# Designing an antibody Fv against a carboxymuconolactone decarboxylase family protein

The target is a carboxymuconolactone decarboxylase family protein from the Terrabacteria group: MSRLSGRGAGNRSVAWSYGDLYVRPELARRDRELMCLGVLTALGDTGAQLEVHVNGALNAGLTPSEIVEALLQAVVYCGVPRAVNATLVAKKVFAERNLLPVRPTPAG

The starting Fv, numbered sequentially along each chain: VH: QVQLVQSGAEVKKPGASVKVSCKASGYIFTWYSMHWVRQAPGQGLEWMGRILPGTDNTKYAPRLQDRVTMTRDTSTSTVYMELSSLRSEDTAVYYCARATALDDDYWGQGTTVTVSS VL: DVVMTQSPLSLPVTLGQPASISCKSSQSLDDFNGDFFFNWFQQRPGQSPRRLIYEQSKRASGVPDRFSGSGSGTDFTLKISRVEAEDVGVYYCMQWYGSTYTFGQGTRLEIK

The two are predicted to dock like this:
């Protein structure tokens, strides 16, 4: 009397996408989030997914400055408009976390 | 619906500590800052500090930084504010708030802390 | 730290008349992108505070259009075009630039 027959395949997909993939040791979580941000920026029309992964990047220990730099790096291949759109999503997330304004890392 | 539910009223003696809880529901706990604001009777609002539940980072008001500690438990979506070395001037209503710079803000119901001998 | 100074601290107003509250900060609250790190809050008697205006001039959800905010740099103004009985309460400006938030002293609005 379980709905698991239809959900078994779905559960494996979800576990692979989020749980199983992110615990693999070959690439750290923070680096996986940077890769996701780059891909989502280049795809465009990905504001909801960008919000998830900007939050994931912050929770993985990336700074707002590092996130902005990653989005700017994407300009090389995806152009200014997509990078700006991604930065606006990041700005919203930073505002909700009391992380604005974004400041350069201070010289030690 | 976003909801912030605080622990109940406290009566404390000078020199003691108080720990107030704020349980969040209805949103992704680790995506937003949580702030603590207090208001002494007949007085204005005083920002005490905030915690980032996703990273456990804190910032405190300079006047209180030696006495205030904010923590969180992501498994229960709860933040805590502890104020030590209580004085009569700490008598106030203590609010938790998800009060970002943006459109939405949500406030707890407030927790009255009374410091008296 | 940033000091927020409100005036007046007490504001008796005749019902239906306009009201204006000033707030001055000890440092500029806008950045090079045109963003403003400045909010207005309202606290009705016996209630928790609520945000009225964010980013200096944007009305929060559910806030009537008789409330408006303006200003830049260090000088900010909240206006109520026609004061209604439900507007009684204390109004606070707040800055959130940098590492700490600070509130103004509050302006108590009363119907005379």
């Amino acid at each position: 009397m379980s709905r698991l027959s239809g959900r078994g395949a779905g559960n494996r997909s979800v576990a692979w996408s989020y749980g199983d993939l992110y615990v693999r040791p070959e690439l750290a979580r923070r680096d996986r989030e940077l890769m996701c941000l780059g891909v989502l920026t280049a795809l465009g029309d990905t504001g909801a997914q960008l919000e998830v992964h900007v939050n994931g990047a912050l929770n993985a220990g990336l700074t707002p400055s590092e996130i902005v730099e990653a989005l700017l790096q994407a300009v090389v291949y995806c152009g200014v408009p997509r990078a700006v759109n991604a930065t606006l999503v990041a700005k919203k997330v930073f505002a909700e976390r009391n992380l604005l304004p974004v400041r350069p890392t201070p010289a030690g | 619906q976003v909801q912030l539910v605080q622990s109940g009223a406290e009566v404390k003696k000078p020199g003691a500590s108080v720990k107030v809880s704020c349980k969040a529901s209805g949103y992704i706990f680790t995506w937003y800052s949580m702030h603590w604001v207090r208001q002494a009777p007949g007085q204005g609002l005083e920002w005490m500090g905030r915690i980032l539940p996703g990273t456990d980072n804190t910032k405190y008001a300079p006047r209180l930084q030696d006495r205030v500690t904010m923590t969180r438990d992501t498994s229960t979506s709860t933040v805590y504010m502890e104020l030590s070395s209580l004085r009569s001037e700490d008598t106030a209503v203590y609010y938790c708030a998800r009060a970002t710079a943006l459109d939405d803000d949500y406030w707890g119901q407030g927790t009255t802390v009374t410091v008296s001998s | 730290d940033v000091v927020m100074t409100q005036s007046p601290l007490s504001l008796p107003v005749t019902l239906g008349q306009p009201a204006s509250i000033s707030c001055k900060s000890s440092q500029s609250l806008d950045d090079f992108n045109g963003d403003f790190f400045f909010n207005w809050f309202q606290q009705r008697p016996g209630q928790s505070p609520r945000r009225l205006i964010y980013e200096q001039s944007k009305r929060a959800s559910g806030v009537p259009d008789r409330f408006s905010g303006s200003g830049s740099g260090t000088d900010f103004t909240l206006k109520i075009s026609r004061v209604e009985a439900e507007d009684v309460g204390v109004y606070y400006c707040m800055q959130w630039y940098g590492s700490t938030y600070t509130f103004g002293q509050g302006t108590r609005l009363e119907i005379k």

All structures and binding effects here come from computation, and only experiments could confirm them.

## Heavy-chain loops and light-chain aromatics

What does heavy S33→W + heavy G54→E do to the starting design?

Result: The candidate ranks far lower, so the start remains the working design. Heavy S33 hydrogen-bonds to the backbone of target E96 and rests against target R97, while heavy G54 grazes target N59. The candidate has no reliable pose. Crowding is plausible, but either substitution could be responsible.

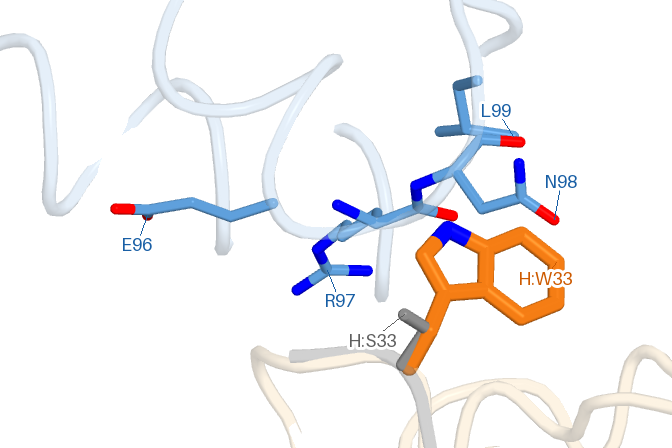
Heavy S33→W overlaid on the earlier pose near target E96, R97, N98 and L99, with the old side chain gray, the new one orange and the target blue. Only one of the repeated predictions is pictured each time, with dashes for its possible hydrogen bonds; the description keeps to bonds found in a majority of the models.

How does heavy D103→K + light Y97→F fare?

Result: It ranks higher and becomes the working design. Heavy position 103 reverses charge without steadily touching the target in either form. Light position 97 loses its hydroxyl, and its packing against target P101 fades to a marginal contact. These contacts do not explain the gain.

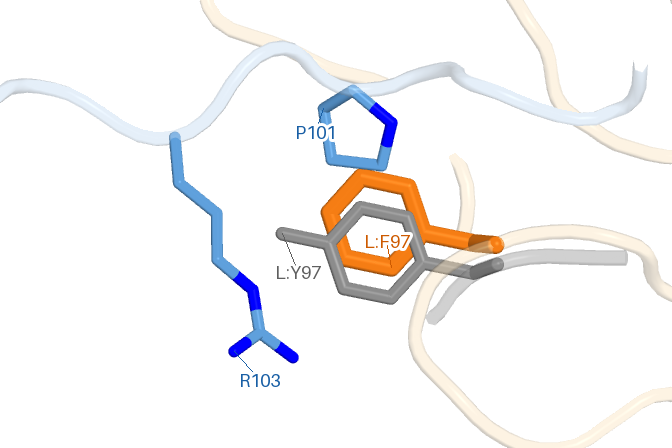
Light Y97→F beside target P101 and R103.

What follows from heavy L52→K + light F37→Y?

Result: The pair is predicted to weaken binding greatly and is dropped. Heavy L52 lies against target R97 and L99, and light F37 brushes target L100. No dependable pose emerges afterward. A lysine beside an arginine could be repelled, though this pair alone cannot show that.

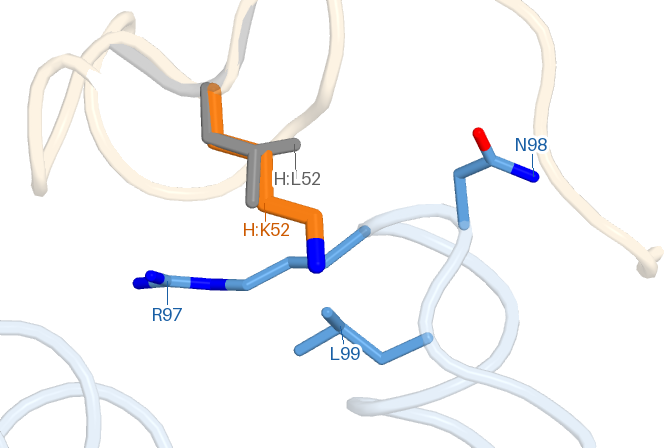
Heavy L52→K overlaid on the earlier pose, with target R97, N98 and L99.

## Around heavy CDR-H1 and CDR-H2

What is the effect of heavy G54→Y?

Result: It ranks far lower, and glycine stays. Heavy G54 only skims target N59, yet with tyrosine the Fv cannot be placed with confidence. The loop may need glycine's small size or its unusual range of backbone angles.

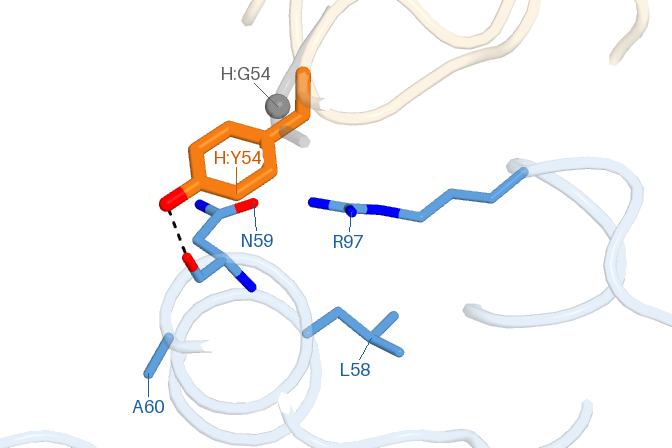
Heavy G54→Y near target L58, N59, A60 and R97.

Where does heavy T55→D + heavy L102→F rank?

Result: Far below the working design, which stands. Heavy T55 lightly touches target L58, N59 and R97, while heavy L102 in CDR-H3 nestles against K92, A95 and E96 on a target helix. The new pose is uncertain. Either the added charge or the broader, stiffer ring might fit poorly.

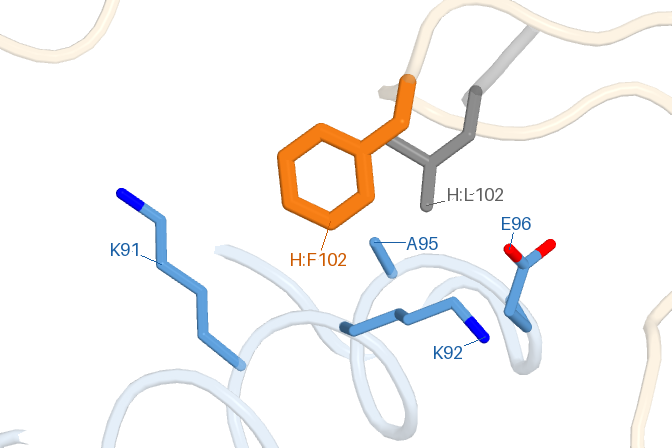
Heavy L102→F beside target K91, K92, A95 and E96.

How does heavy T30→Q + heavy Y32→N affect predicted binding?

Result: Predicted binding weakens sharply, and neither is kept. Heavy T30 hydrogen-bonds to target N59 and makes a backbone hydrogen bond to target R97, while heavy Y32 leans on target E96. The candidate lacks a trustworthy pose. Glutamine may be too long to replace threonine, or asparagine too small to replace the ring.

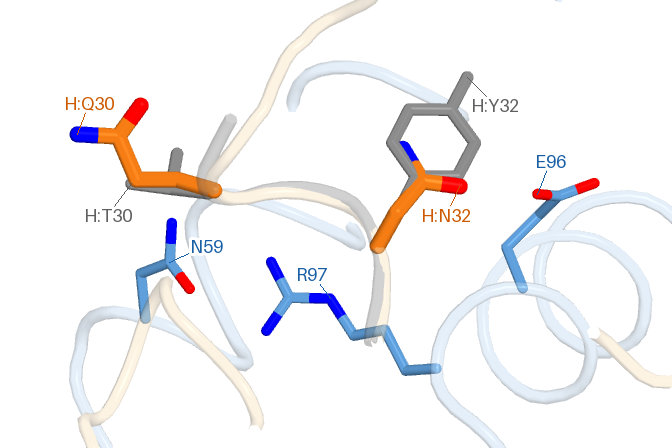
Heavy T30→Q + heavy Y32→N with target N59, E96 and R97.

What happens with heavy T55→N?

Result: It ranks lower and is set aside. In place of threonine's faint contacts, asparagine hydrogen-bonds to the backbone of target L58. Elsewhere, light F37 gains packing against target P101, but heavy T30 loses its hydrogen bond to target N59. That loss may outweigh the gains, so a new bond needs judging alongside its neighbors.

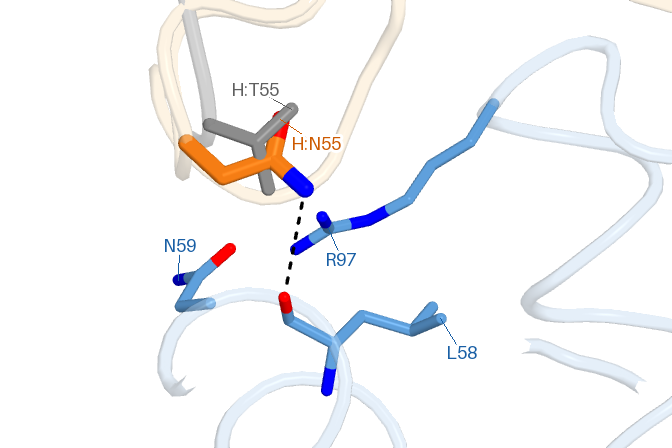
Heavy T55→N near target L58, N59 and R97.

How does heavy L52→G compare with the working design?

Result: It ranks far lower, so leucine remains. Glycine removes the side chain that meets target R97 and L99, and no convincing pose is found. Together with the lysine candidate, this suggests a need for nonpolar bulk here.

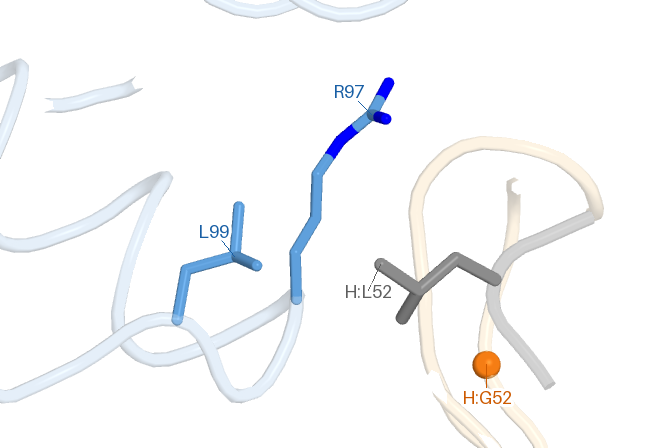
Heavy L52→G beside target R97 and L99.

What comes of heavy Y32→H + heavy S33→Y?

Result: Binding is predicted to be much weaker, and both are discarded. The original residues both engage target E96, heavy Y32 by packing and heavy S33 by hydrogen bonding. Their replacements cannot be reliably placed. As with tryptophan, a ring at heavy position 33 might push the backbones apart, although the histidine could also contribute.

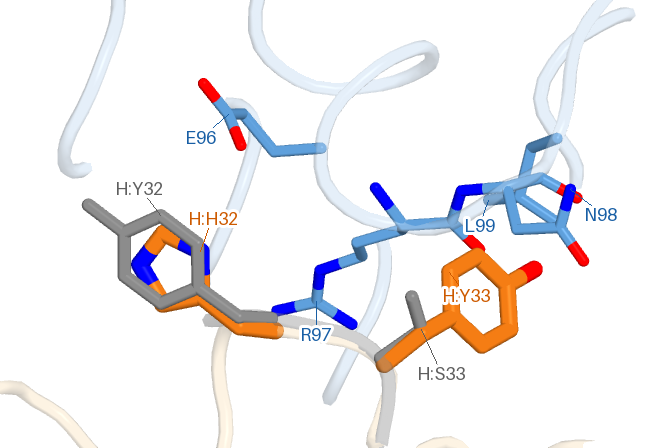
Heavy Y32→H + heavy S33→Y overlaid on the earlier pose, with target E96, R97, N98 and L99.

## Light CDR-L1 and the heavy-chain loops

What does light F37→Y do by itself?

Result: It is predicted to strengthen binding and joins the working design. Where phenylalanine only brushes target L100, tyrosine settles against target L100 and P101, nonpolar surfaces that suit an aromatic ring. The gain comes even though heavy R50 loses its hydrogen bond and packing with target N98. This points to heavy L52→K as the liability in the earlier pair.

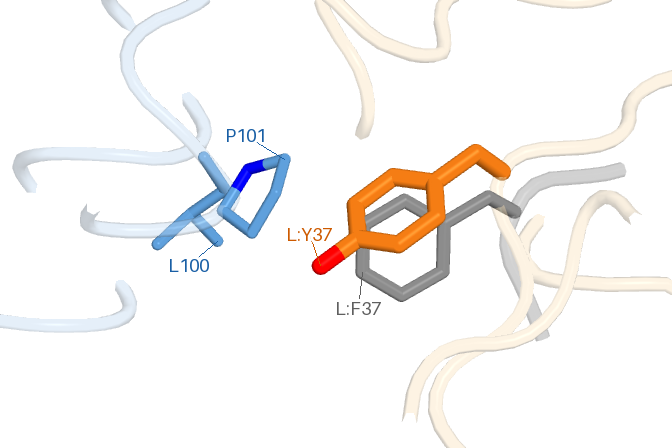
Light F37→Y beside target L100 and P101.

How does heavy W31→N + heavy A101→V turn out?

Result: It ranks far lower and is not carried forward. Heavy W31 spreads across target E51, V52 and N55 and makes a backbone hydrogen bond to target R97. Heavy A101 sits against target A95. The candidate has no settled pose. Losing the broad indole surface is a plausible cost, but the valine may matter too.

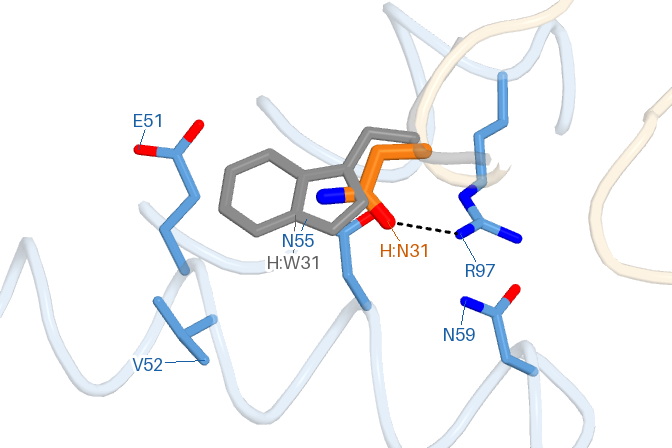
Heavy W31→N with target E51, V52, N55, N59 and R97.

What is predicted for heavy S33→Y + heavy H35→R?

Result: Much weaker binding is expected, leaving the working design unchanged. Heavy S33 pairs backbone to backbone with target E96 and contacts target R97, while heavy H35 just reaches target N98. No credible pose results. Both replacements are larger, and either may overfill the space.

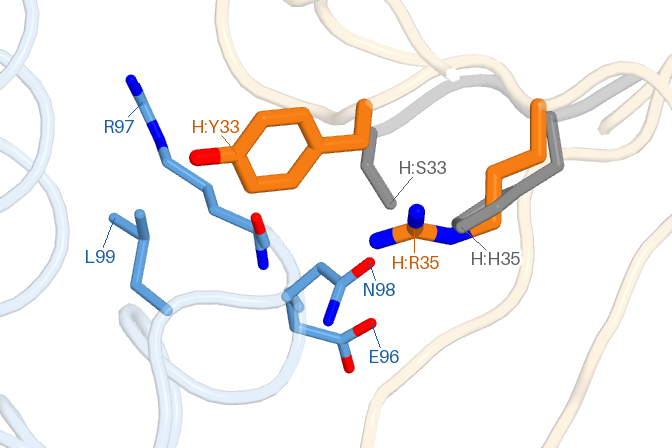
Heavy S33→Y + heavy H35→R overlaid on the earlier pose, with target E96, R97, N98 and L99.

Where does heavy A101→I place?

Result: It ranks far lower, and alanine is retained. Alanine fits against target A95, whereas the larger isoleucine hardly meets it. A branched side chain may hold the loop away from the helix, which would also fit the valine candidate.

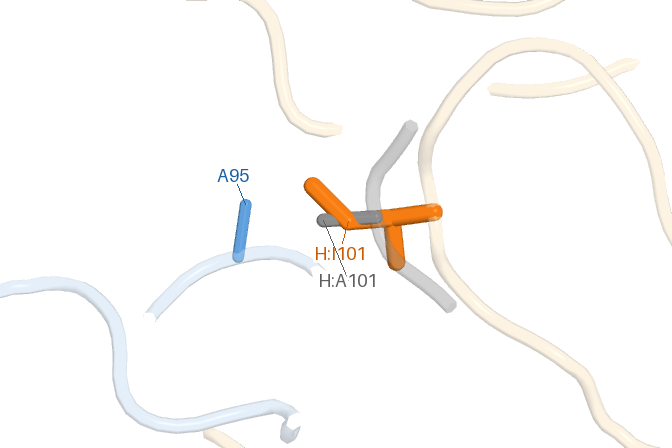
Heavy A101→I beside target A95.

What does heavy R50→L + heavy G54→Q bring?

Result: Predicted binding falls steeply, and the pair is rejected. Heavy R50 now makes only glancing contact with target R97 and N98, as heavy G54 does with target N59. The new arrangement is unresolved. The outcome fits a need for glycine at heavy position 54, leaving the leucine's effect unknown.

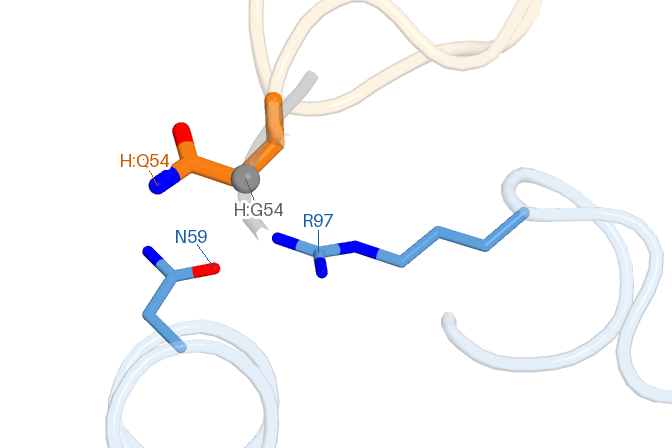
Heavy G54→Q near target N59 and R97.

How does the design respond to heavy S33→N + light Y37→R?

Result: The candidate ranks far lower, and neither substitution stays. Heavy S33 lies close along target E96 and R97, and light Y37 covers target L100 and P101. The altered Fv finds no clear placement. Even asparagine may be too large for the serine site, or arginine may suit the nonpolar patch poorly.

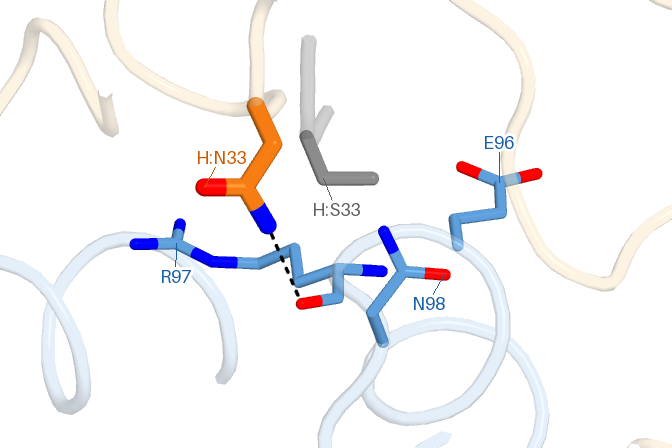
Heavy S33→N with target E96, R97 and N98.

## The CDR3 loops and heavy CDR-H1

What is the outcome of heavy A99→L + heavy T100→G?

Result: The pair ranks higher and enters the working design. Heavy position 99 has no steady target contact before or after. Heavy T100 hydrogen-bonds to and presses against target E96, whereas glycine only grazes target A95 and E96. The contacts do not account for the improvement. The loop may settle more easily, but neither substitution can be credited alone.

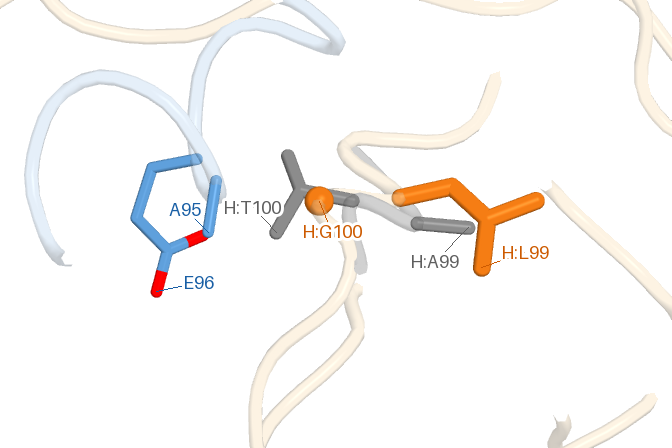
Heavy A99→L + heavy T100→G near target A95 and E96.

How does light W96→S + light Y101→S compare?

Result: It is predicted to strengthen binding, and both serines are kept. Light W96 rests on target L100 and light Y101 on target N98. Afterward, light S96 scarcely reaches target L100, and light S101 has no lasting contact. Lost packing does not explain a gain, although smaller side chains might give the target loop room to settle.

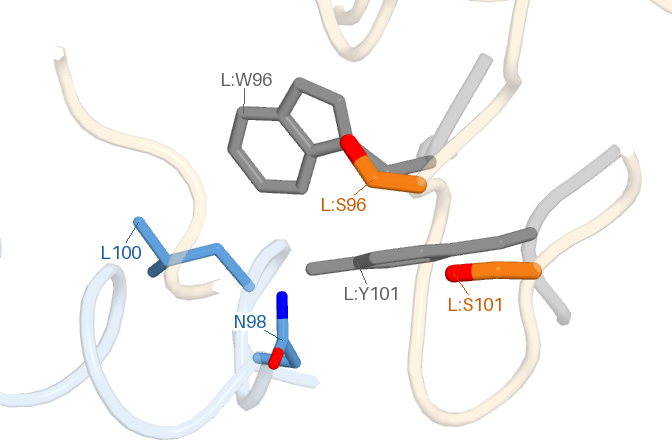
Light W96→S + light Y101→S beside target N98 and L100.

What happens with heavy W31→D + heavy Y32→N?

Result: It ranks far lower, and the working design holds. The substitutions remove the rings that heavy W31 lays across target E51, V52 and N55 and heavy Y32 sets against target E96. No reliable pose remains. This fits the earlier candidates at these positions, though neither is ever changed alone. Aspartate might also be repelled by target E51.

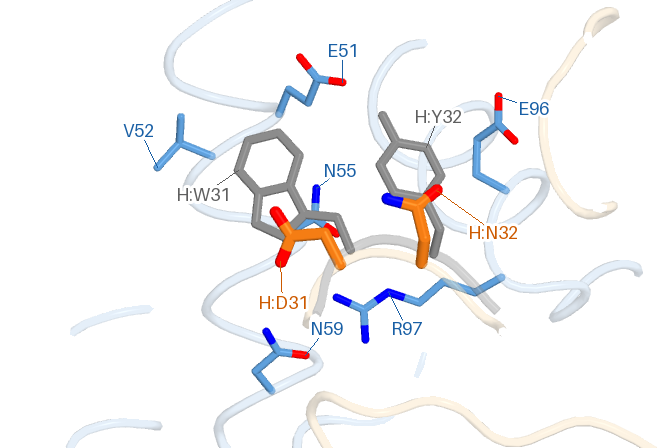
Heavy W31→D + heavy Y32→N overlaid on the earlier pose, with target residues including E51, V52, N55 and E96.

## The whole interface

The best design carries heavy A99→L + heavy T100→G + heavy D103→K + light F37→Y + light W96→S + light Y97→F + light Y101→S. It ranks far higher than the start, and its interface is predicted with confidence.

Its sequence: VH: QVQLVQSGAEVKKPGASVKVSCKASGYIFTWYSMHWVRQAPGQGLEWMGRILPGTDNTKYAPRLQDRVTMTRDTSTSTVYMELSSLRSEDTAVYYCARLGALKDDYWGQGTTVTVSS VL: DVVMTQSPLSLPVTLGQPASISCKSSQSLDDFNGDFYFNWFQQRPGQSPRRLIYEQSKRASGVPDRFSGSGSGTDFTLKISRVEAEDVGVYYCMQSFGSTSTFGQGTRLEIK

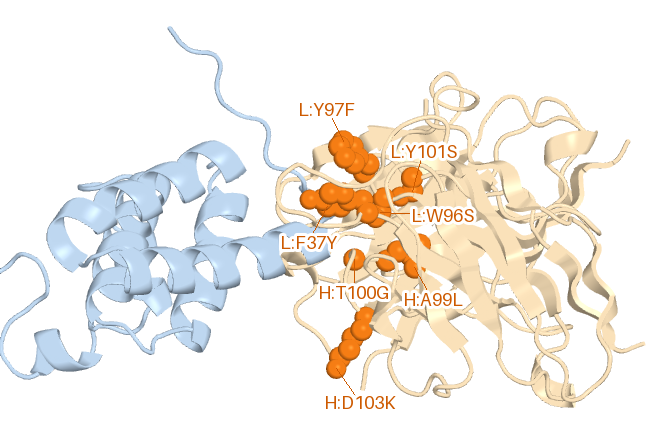
The final complex, with the target pale blue, the binder pale orange and side chains that differ from the start as orange spheres.

The predictions favor a binder that follows the target's helix end and adjoining loop, from A95 to P101, at close range. In the final model, heavy S33, heavy A101 and light G98 pair backbone to backbone with target E96, A95 and L100, respectively. Target N98 hydrogen-bonds with heavy S33, heavy H35 and the backbone of heavy L99. Heavy T30 supplies a short polar partner for target N59, and acidic light D35 forms a salt bridge with target K91.

Around these bonds, the models favor aromatic or nonpolar packing: heavy W31 on target E51, V52 and N55, heavy Y32 on target E96, heavy L52 on target R97, and heavy L102 on target K92, A95 and E96. Light Y37 covers target L100 and P101, with light F97 also on that proline.

Small side chains are favored at heavy G54 and heavy A101 and, on the evidence of pairs only, at heavy S33, heavy G100, light S96 and light S101. The predictions argue against adding bulk at these sites, stripping or charging heavy L52, replacing the heavy CDR-H1 aromatics with small polar residues, or gaining a hydrogen bond at heavy position 55 at the expense of the one to target N59.